# Nanobody mutations at the surface of a HeH/LEM domain-containing protein

A lone tyrosine stands out among the aliphatic and charged side chains of this binding site. It sits on a helix of the target, a HeH/LEM domain-containing protein from an unclassified Hydrogenophaga.

Target sequence: MNRLIPLVAVLITRDAMTILPRDLPEHELPIAQAVFGEDNVEVKGPVDGETVKLDVTQEADRLAGKYGADALEKAYGTNFKGAITKACGSLGELAPDDGDETPSKPLAEMTKAELVAHAEAEGIAIDPDASKAKILEAIRAAA

Starting nanobody (VHH): EVQLVESGGGLVQAGGSLRLSCVASGIDIKDARLAWYRQPPGNERDWVATIFFPFTLYADSVKGRFTVSRDNAKNTLYLQMNSLEPEDTATYYCWDRLNKIWGQGTLVTVSS

The predicted pose of the binder on its target:
Amino acid sequence: MNRLIPLVAVLITRDAMTILPRDLPEHELPIAQAVFGEDNVEVKGPVDGETVKLDVTQEADRLAGKYGADALEKAYGTNFKGAITKACGSLGELAPDDGDETPSKPLAEMTKAELVAHAEAEGIAIDPDASKAKILEAIRAAA
Amino acid sequence: EVQLVESGGGLVQAGGSLRLSCVASGIDIKDARLAWYRQPPGNERDWVATIFFPFTLYADSVKGRFTVSRDNAKNTLYLQMNSLEPEDTATYYCWDRLNKIWGQGTLVTVSS
């Protein structure tokens, strides 16, 4: 499932002579701060109107490859995969699927399978083996 | 219909503190992608802070002096401003990034 994540412009000081301008997805910023130090990551602000399309199911692996799992744990805690998925759900709109128009549907009218898909799209941790009622309760509580 | 209403602005002396509020309606603040912006007199709006679970991102100019918090039960976002400087004088706005909705703004004036 893909999300459109807003970008933030930063200046990363690597050493006294090296300053790197970067546009990072917003959820990546705490990890960069953990790696380089907060004093070495100057936050310039949002990149107006700019987003990046990211596969949320693969995002923790991408970041672990870029920064190392220790950095992710430092920034997001021991369950950093779940926390990163939740952050992406909070930050990003769902990307359109192959041009399909998704009709609006109240949560109470969704099937269990649809509620599980909704929770995954929103980055909400749920037990897919739980009852529909429990899944719905978990979605509403995280909301 | 989404609405954001800021309050808490006023006149304060340098070194003082204020707490701004942004009351949201039509959205649940848990789901909202809210931010604080400010517009100094005669200048463009500048980003101040963005809240997203579990982090708050701050502009360097306010880091360490300003703190964002929220009260989900009151559907309210707060901006605690400490150690205020005359450069902090601006109209402060709450911004809903998803719905592209601004609040009306609240004026903060910091005198020297």
């Amino acid at each position: 499932m893909n999300r459109l994540i807003p970008l933030v412009a930063v200046l990363i000081t690597r050493d006294a002579m090296t300053i790197l301008p970067r546009d990072l997805p917003e959820h990546e910023l705490p990890i960069a701060q953990a790696v380089f130090g907060e004093d070495n990551v100057e936050v310039k602000g949002p990149v107006d109107g700019e987003t990046v399309k990211l596969d949320v199911t693969q995002e923790a692996d991408r970041l672990a490859g870029k920064y190392g799992a220790d950095a992710l744990e430092k920034a997001y805690g021991t369950n950093f995969k779940g926390a990163i998925t939740k952050a992406c759900g909070s930050l990003g709109e769902l990307a359109p699927d192959d041009g399909d128009e998704t009709p609006s549907k109240p949560l109470a009218e969704m099937t269990k399978a649809e509620l599980v898909a909704h929770a995954e799209a929103e980055g909400i941790a749920i037990d897919p083996d739980a009852s529909k009622a429990k899944i719905l309760e978990a979605i509403r509580a995280a909301a | 219909e989404v609405q954001l209403v800021e309050s808490g602005g006023g006149l304060v002396q340098a070194g003082g503190s204020l707490r701004l509020s942004c009351v949201a309606s039509g959205i649940d603040i848990k789901d909202a992608r809210l931010a604080w912006y400010r517009q100094p007199p005669g200048n463009e709006r500048d980003w101040v802070a963005t809240i997203f679970f579990p982090f708050t991102l701050y502009a360097d100019s306010v880091k360490g002096r300003f703190t964002v918090s929220r009260d989900n039960a009151k559907n309210t976002l707060y901006l605690q401003m400490n150690s205020l400087e005359p450069e902090d004088t601006a109209t402060y706005y709450c911004w809903d990034r998803l719905n592209k909705i601004w609040g009306q703004g609240t004026l903060v004036t910091v005198s020297s």

That tyrosine is Tyr76, with numbering sequential along each chain and not by an antibody scheme. Each round mutates the template, meaning the best design so far. All structures, and the effects deduced from them, are computed rather than measured.

## Round 1: Phe52 to Pro

Changing Phe52 to Pro in CDR2 is predicted to diminish binding. The phenylalanine rests against the target's His27, Ala87 and Leu91, whereas the mutant cannot be placed reliably on the target. Losing the ring and constraining the backbone may both contribute.

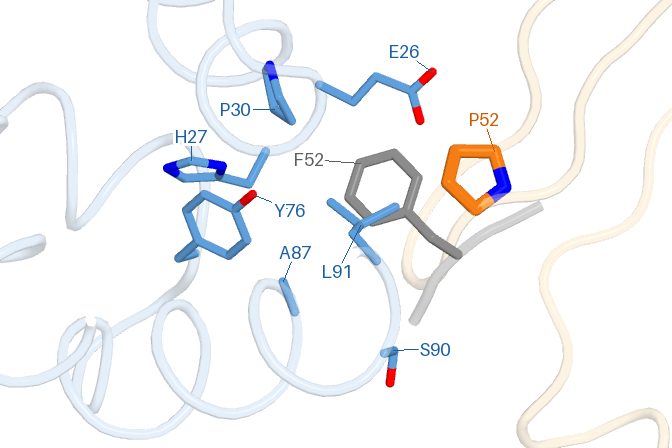
Phe52 to Pro, with the old side chain in gray, the new one in orange and target residues, including His27, Ala87 and Leu91, in blue. Each close-up shows one of several predicted models, with close polar atoms joined by dashes; the text counts only contacts that most of the models share.

## Round 2: Phe55 to Leu

With Phe55 to Leu, also in CDR2, predicted affinity is lower. Phe55 lies against the target's Pro30 and Tyr76, and the leucine variant has no dependable bound model. Proline and tyrosine both pair well with flat rings, which leucine may imitate poorly.

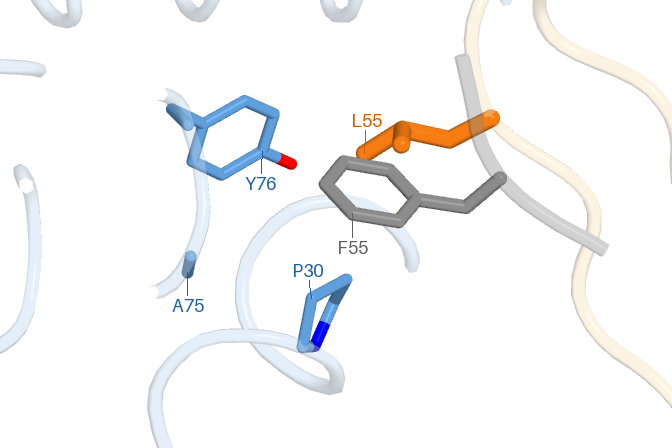
Phe55 to Leu beside target Pro30, Ala75 and Tyr76.

## Round 3: Phe55 to Ile

The calculation disfavors Phe55 to Ile. The ring that meets target Pro30 and Tyr76 is again removed, and the nanobody's placement is again uncertain. Hydrophobic character alone appears insufficient here.

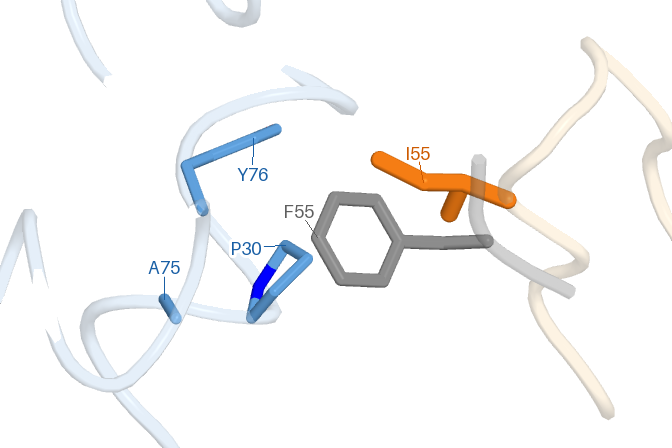
Phe55 to Ile near target Pro30, Ala75 and Tyr76.

## Round 4: Arg33 to Asp

The Arg33 to Asp mutant, altered in CDR1, is predicted to bind more weakly. Arg33 touches target Ser90 and Leu91 and hydrogen-bonds to the backbone of Ser90 and Gly92, but lies near the target's positively charged Arg3. Reversing the charge leaves no trustworthy complex to inspect. Possibly a carboxylate is too costly to bury beside Leu91.

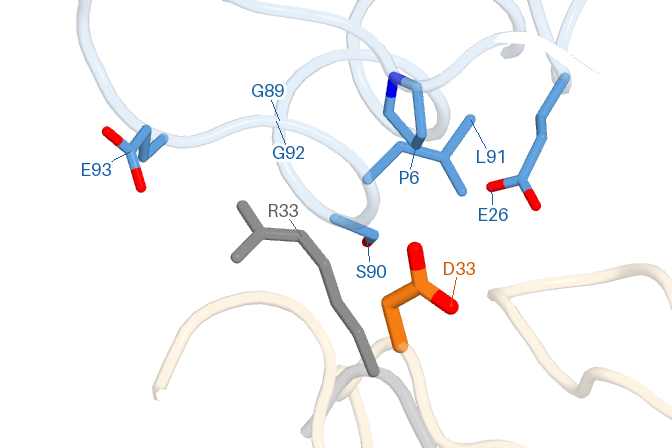
Arg33 to Asp with target Glu26, Ser90, Leu91 and Gly92.

## Round 5: Leu57 to Val

Leu57 to Val in CDR2 leaves predicted affinity about the same. Leucine contacts target Glu26 and Leu29, while valine keeps Leu29 and exchanges Glu26 for Val43. The trade seems even, and the template retains leucine.

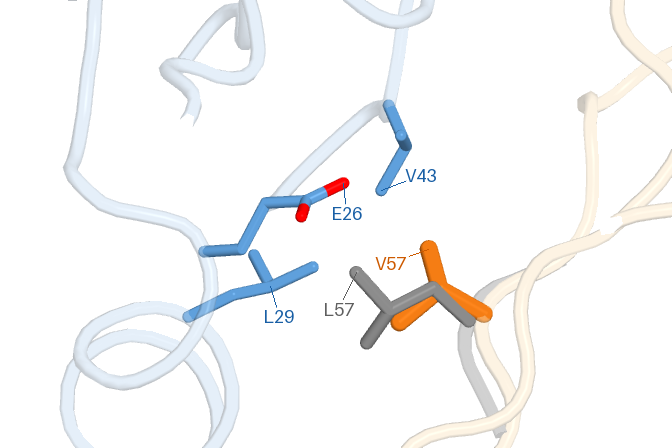
Leu57 to Val among target Glu26, Leu29 and Val43.

## Round 6: Arg97 to Leu

In CDR3, Arg97 to Leu makes little difference to predicted binding. Both side chains touch target Pro6, but only arginine forms a salt bridge with Glu26. The contacts do not explain why that loss is tolerated. The starting design remains the template.

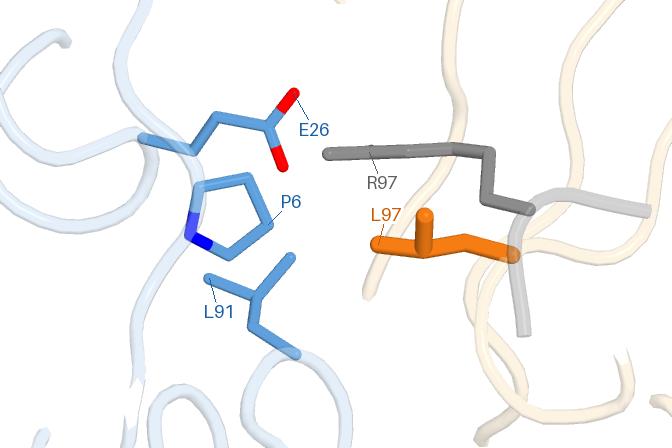
Arg97 to Leu with target Pro6, Glu26 and Leu91.

## Round 7: Arg33 to Val

Arg33 to Val is predicted to boost binding greatly. Valine still nestles against target Ser90 and Leu91, giving up arginine's backbone hydrogen bonds along with its like charge near Arg3. A small, uncharged side chain seems to suit this spot better than arginine or aspartate.

Elsewhere, the nanobody gains hydrogen bonds to the target's main chain: from the Asp60 backbone to Val43, from Lys63 to Glu38 and from Arg97 to Leu91. Its Phe53 loses contact with target Lys86. Val33 is carried forward.

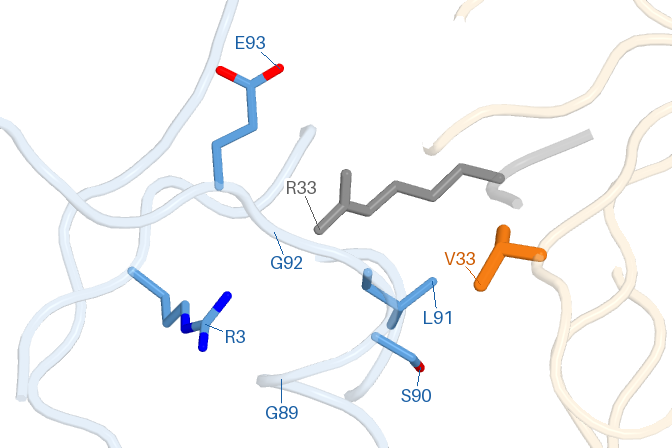
Arg33 to Val beside target Arg3, Ser90, Leu91 and Gly92.

## Round 8: Phe55 to Leu

On the Val33 template, Phe55 to Leu gives a much lower predicted affinity. Phenylalanine here covers target Pro30, Ala75 and Tyr76, but leucine misses Ala75. Together with the earlier aliphatic substitutions, this suggests that the patch prefers a ring.

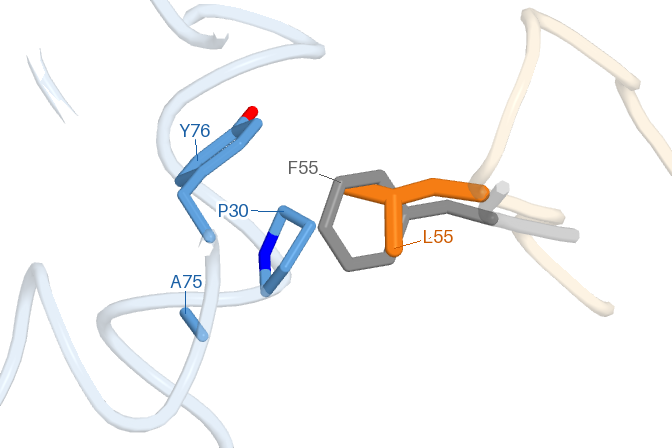
Phe55 to Leu facing target Pro30, Ala75 and Tyr76.

## Round 9: Phe55 to His

With Phe55 to His, the nanobody is predicted to bind far more tightly. Histidine preserves the contacts with target Pro30, Ala75 and Tyr76 and adds a hydrogen bond to the Ala75 backbone. Its advantage plausibly comes from combining a flat ring with a polar nitrogen.

Neighboring CDR2 residues also gain target contacts: Phe53 with Lys86, Pro54 with Tyr76 and Leu57 with Pro30. His55 joins Val33 in the template.

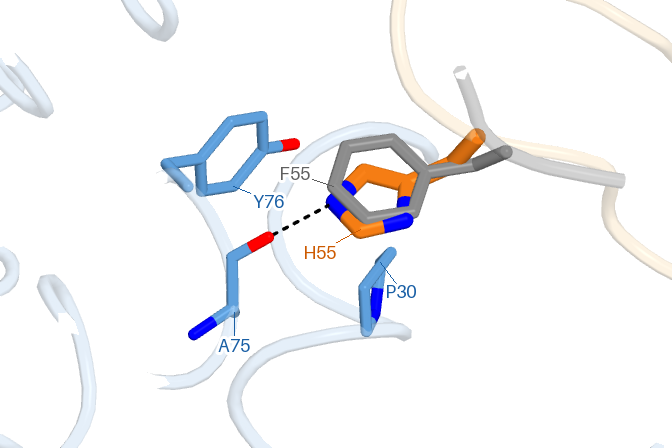
Phe55 to His alongside target Pro30, Ala75 and Tyr76.

## Round 10: Asp31 to Asn

The calculation is essentially indifferent to Asp31 to Asn in CDR1. Aspartate leans on target Lys86 and forms a salt bridge with it, while asparagine offers the same lysine a hydrogen bond. That neutral link apparently suffices, though the template keeps Asp31.

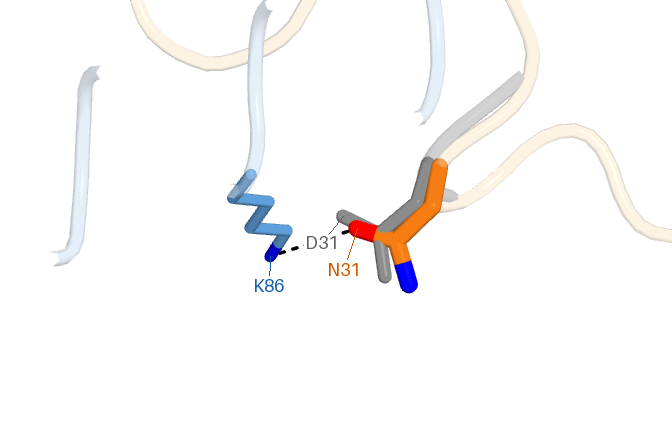
Asp31 to Asn next to target Lys86.

## Round 11: Arg97 to Val

Predicted affinity falls sharply with Arg97 to Val. In this template, arginine pairs with target Glu26 through a salt bridge and hydrogen-bonds to the Leu91 backbone. Valine, short and nonpolar, only grazes Leu91. The backbone bond between nanobody Asp60 and target Val43 also disappears, and a new contact between nanobody Leu98 and target Glu93 evidently fails to compensate.

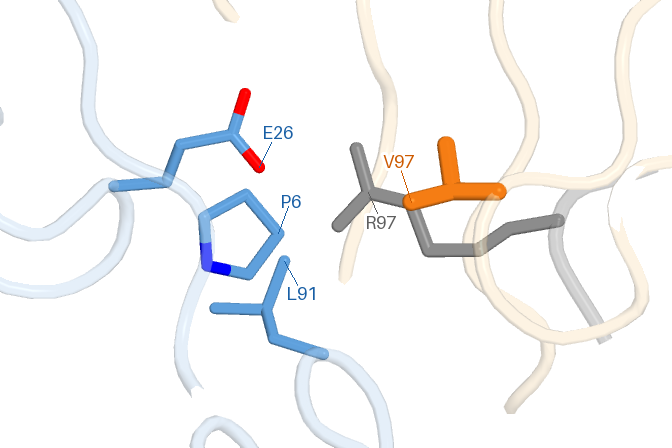
Arg97 to Val near target Pro6, Glu26 and Leu91.

## Round 12: Leu57 to Ile

The Leu57 to Ile mutant is predicted to bind about as tightly as the template. Both isomers meet target Glu26, Leu29 and Pro30, and an added contact between nanobody Asp60 and target Val43 brings no clear benefit. Branching seems unimportant here, and Leu57 stays.

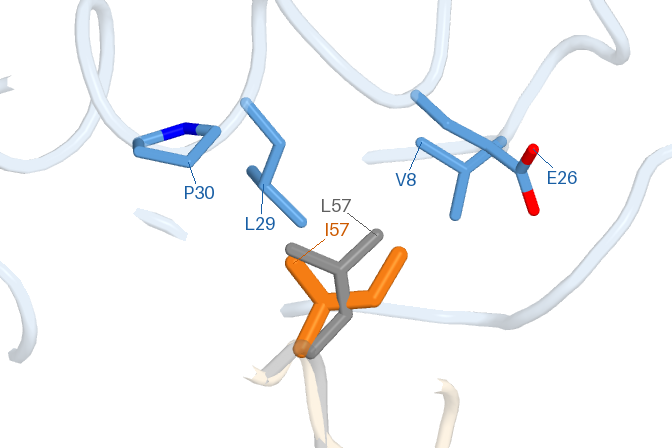
Leu57 to Ile among target Val8, Glu26, Leu29 and Pro30.

## Round 13: Tyr58 to Ile

Tyr58 to Ile in CDR2 has no appreciable effect on predicted affinity. Either residue merely brushes target Val43, so the position probably contributes little to the interface. The template keeps its tyrosine.

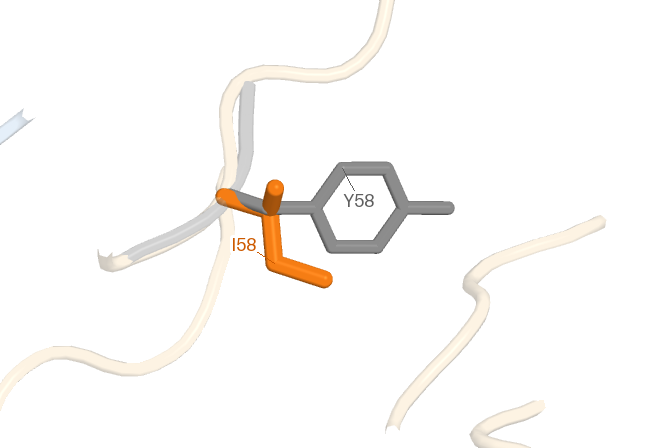
Tyr58 to Ile, with no target residue close enough to be drawn.

## Round 14: Arg97 to Gln

Mutating Arg97 to Gln is predicted to diminish binding. Glutamine retains the hydrogen bond to the target's Leu91 backbone but replaces the Glu26 salt bridge with a hydrogen bond. Nanobody Leu98 picks up contacts with target Gly92 and Glu93, while nanobody Asp31 loses its salt bridge to Lys86. Preserving part of arginine's polar bonding may explain why glutamine costs less than valine.

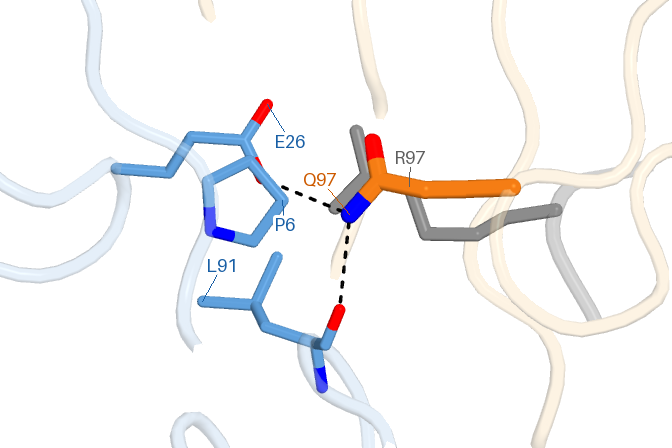
Arg97 to Gln with target Pro6, Glu26 and Leu91.

## Round 15: Arg97 to Tyr

Arg97 to Tyr is strongly disfavored by the calculation. Tyrosine presses against target Pro6, Glu26 and Leu91 and hydrogen-bonds to Glu26, but lacks both the salt bridge and the bond to the Leu91 backbone. Extra packing seems a poor substitute. Leucine may be tolerated in round 6 because the starting design has no such backbone bond to lose.

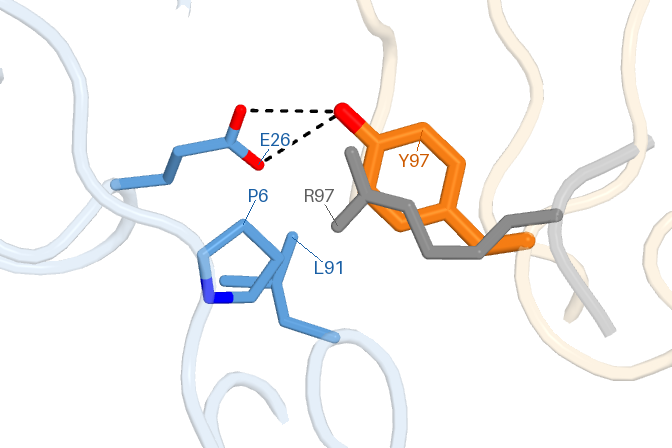
Arg97 to Tyr beside target Pro6, Glu26 and Leu91.

## The resulting design

The best design carries Arg33 to Val and His in place of Phe55. It is predicted to bind far more tightly than the starting nanobody, and its interface is modelled with confidence.

Final sequence: EVQLVESGGGLVQAGGSLRLSCVASGIDIKDAVLAWYRQPPGNERDWVATIFFPHTLYADSVKGRFTVSRDNAKNTLYLQMNSLEPEDTATYYCWDRLNKIWGQGTLVTVSS

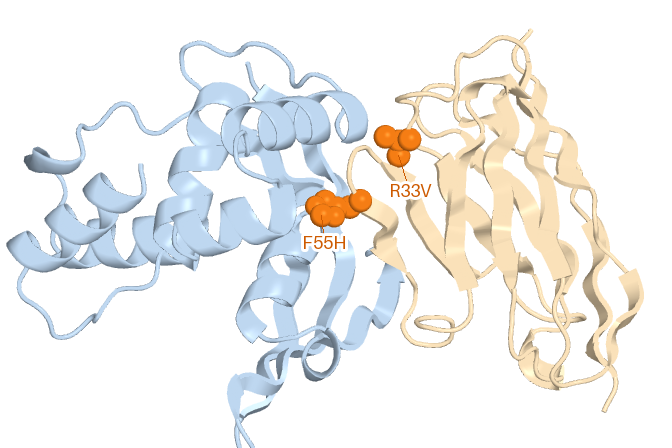
The whole final complex, with the target in pale blue, the nanobody in pale orange and the changed side chains, Val33 and His55, as orange spheres.

## What this target wants from a binder

The predictions favor close packing on the target's helices combined with hydrogen bonds to its backbone. At nanobody position 33, they prefer compact valine against target Ser90 and Leu91. At 55 they prefer a ring over target Pro30 and Tyr76, especially histidine, which also bonds to the Ala75 backbone. With both in place, arginine is favored at 97, linking target Glu26 and the Leu91 backbone. Phe52 appears worth keeping against target His27, Ala87 and Leu91, although proline is the only alternative tried.

The nanobody's framework also takes part, through Trp47, Asp60 and Lys63, as does a salt bridge from CDR3 Lys100 to target Glu93, but none of these positions is tested. There is latitude for asparagine at 31, valine or isoleucine at 57 and isoleucine at 58.

The predictions argue against arginine or aspartate at 33, proline at 52, leucine or isoleucine at 55 and, once Val33 and His55 are present, valine, tyrosine or glutamine at 97.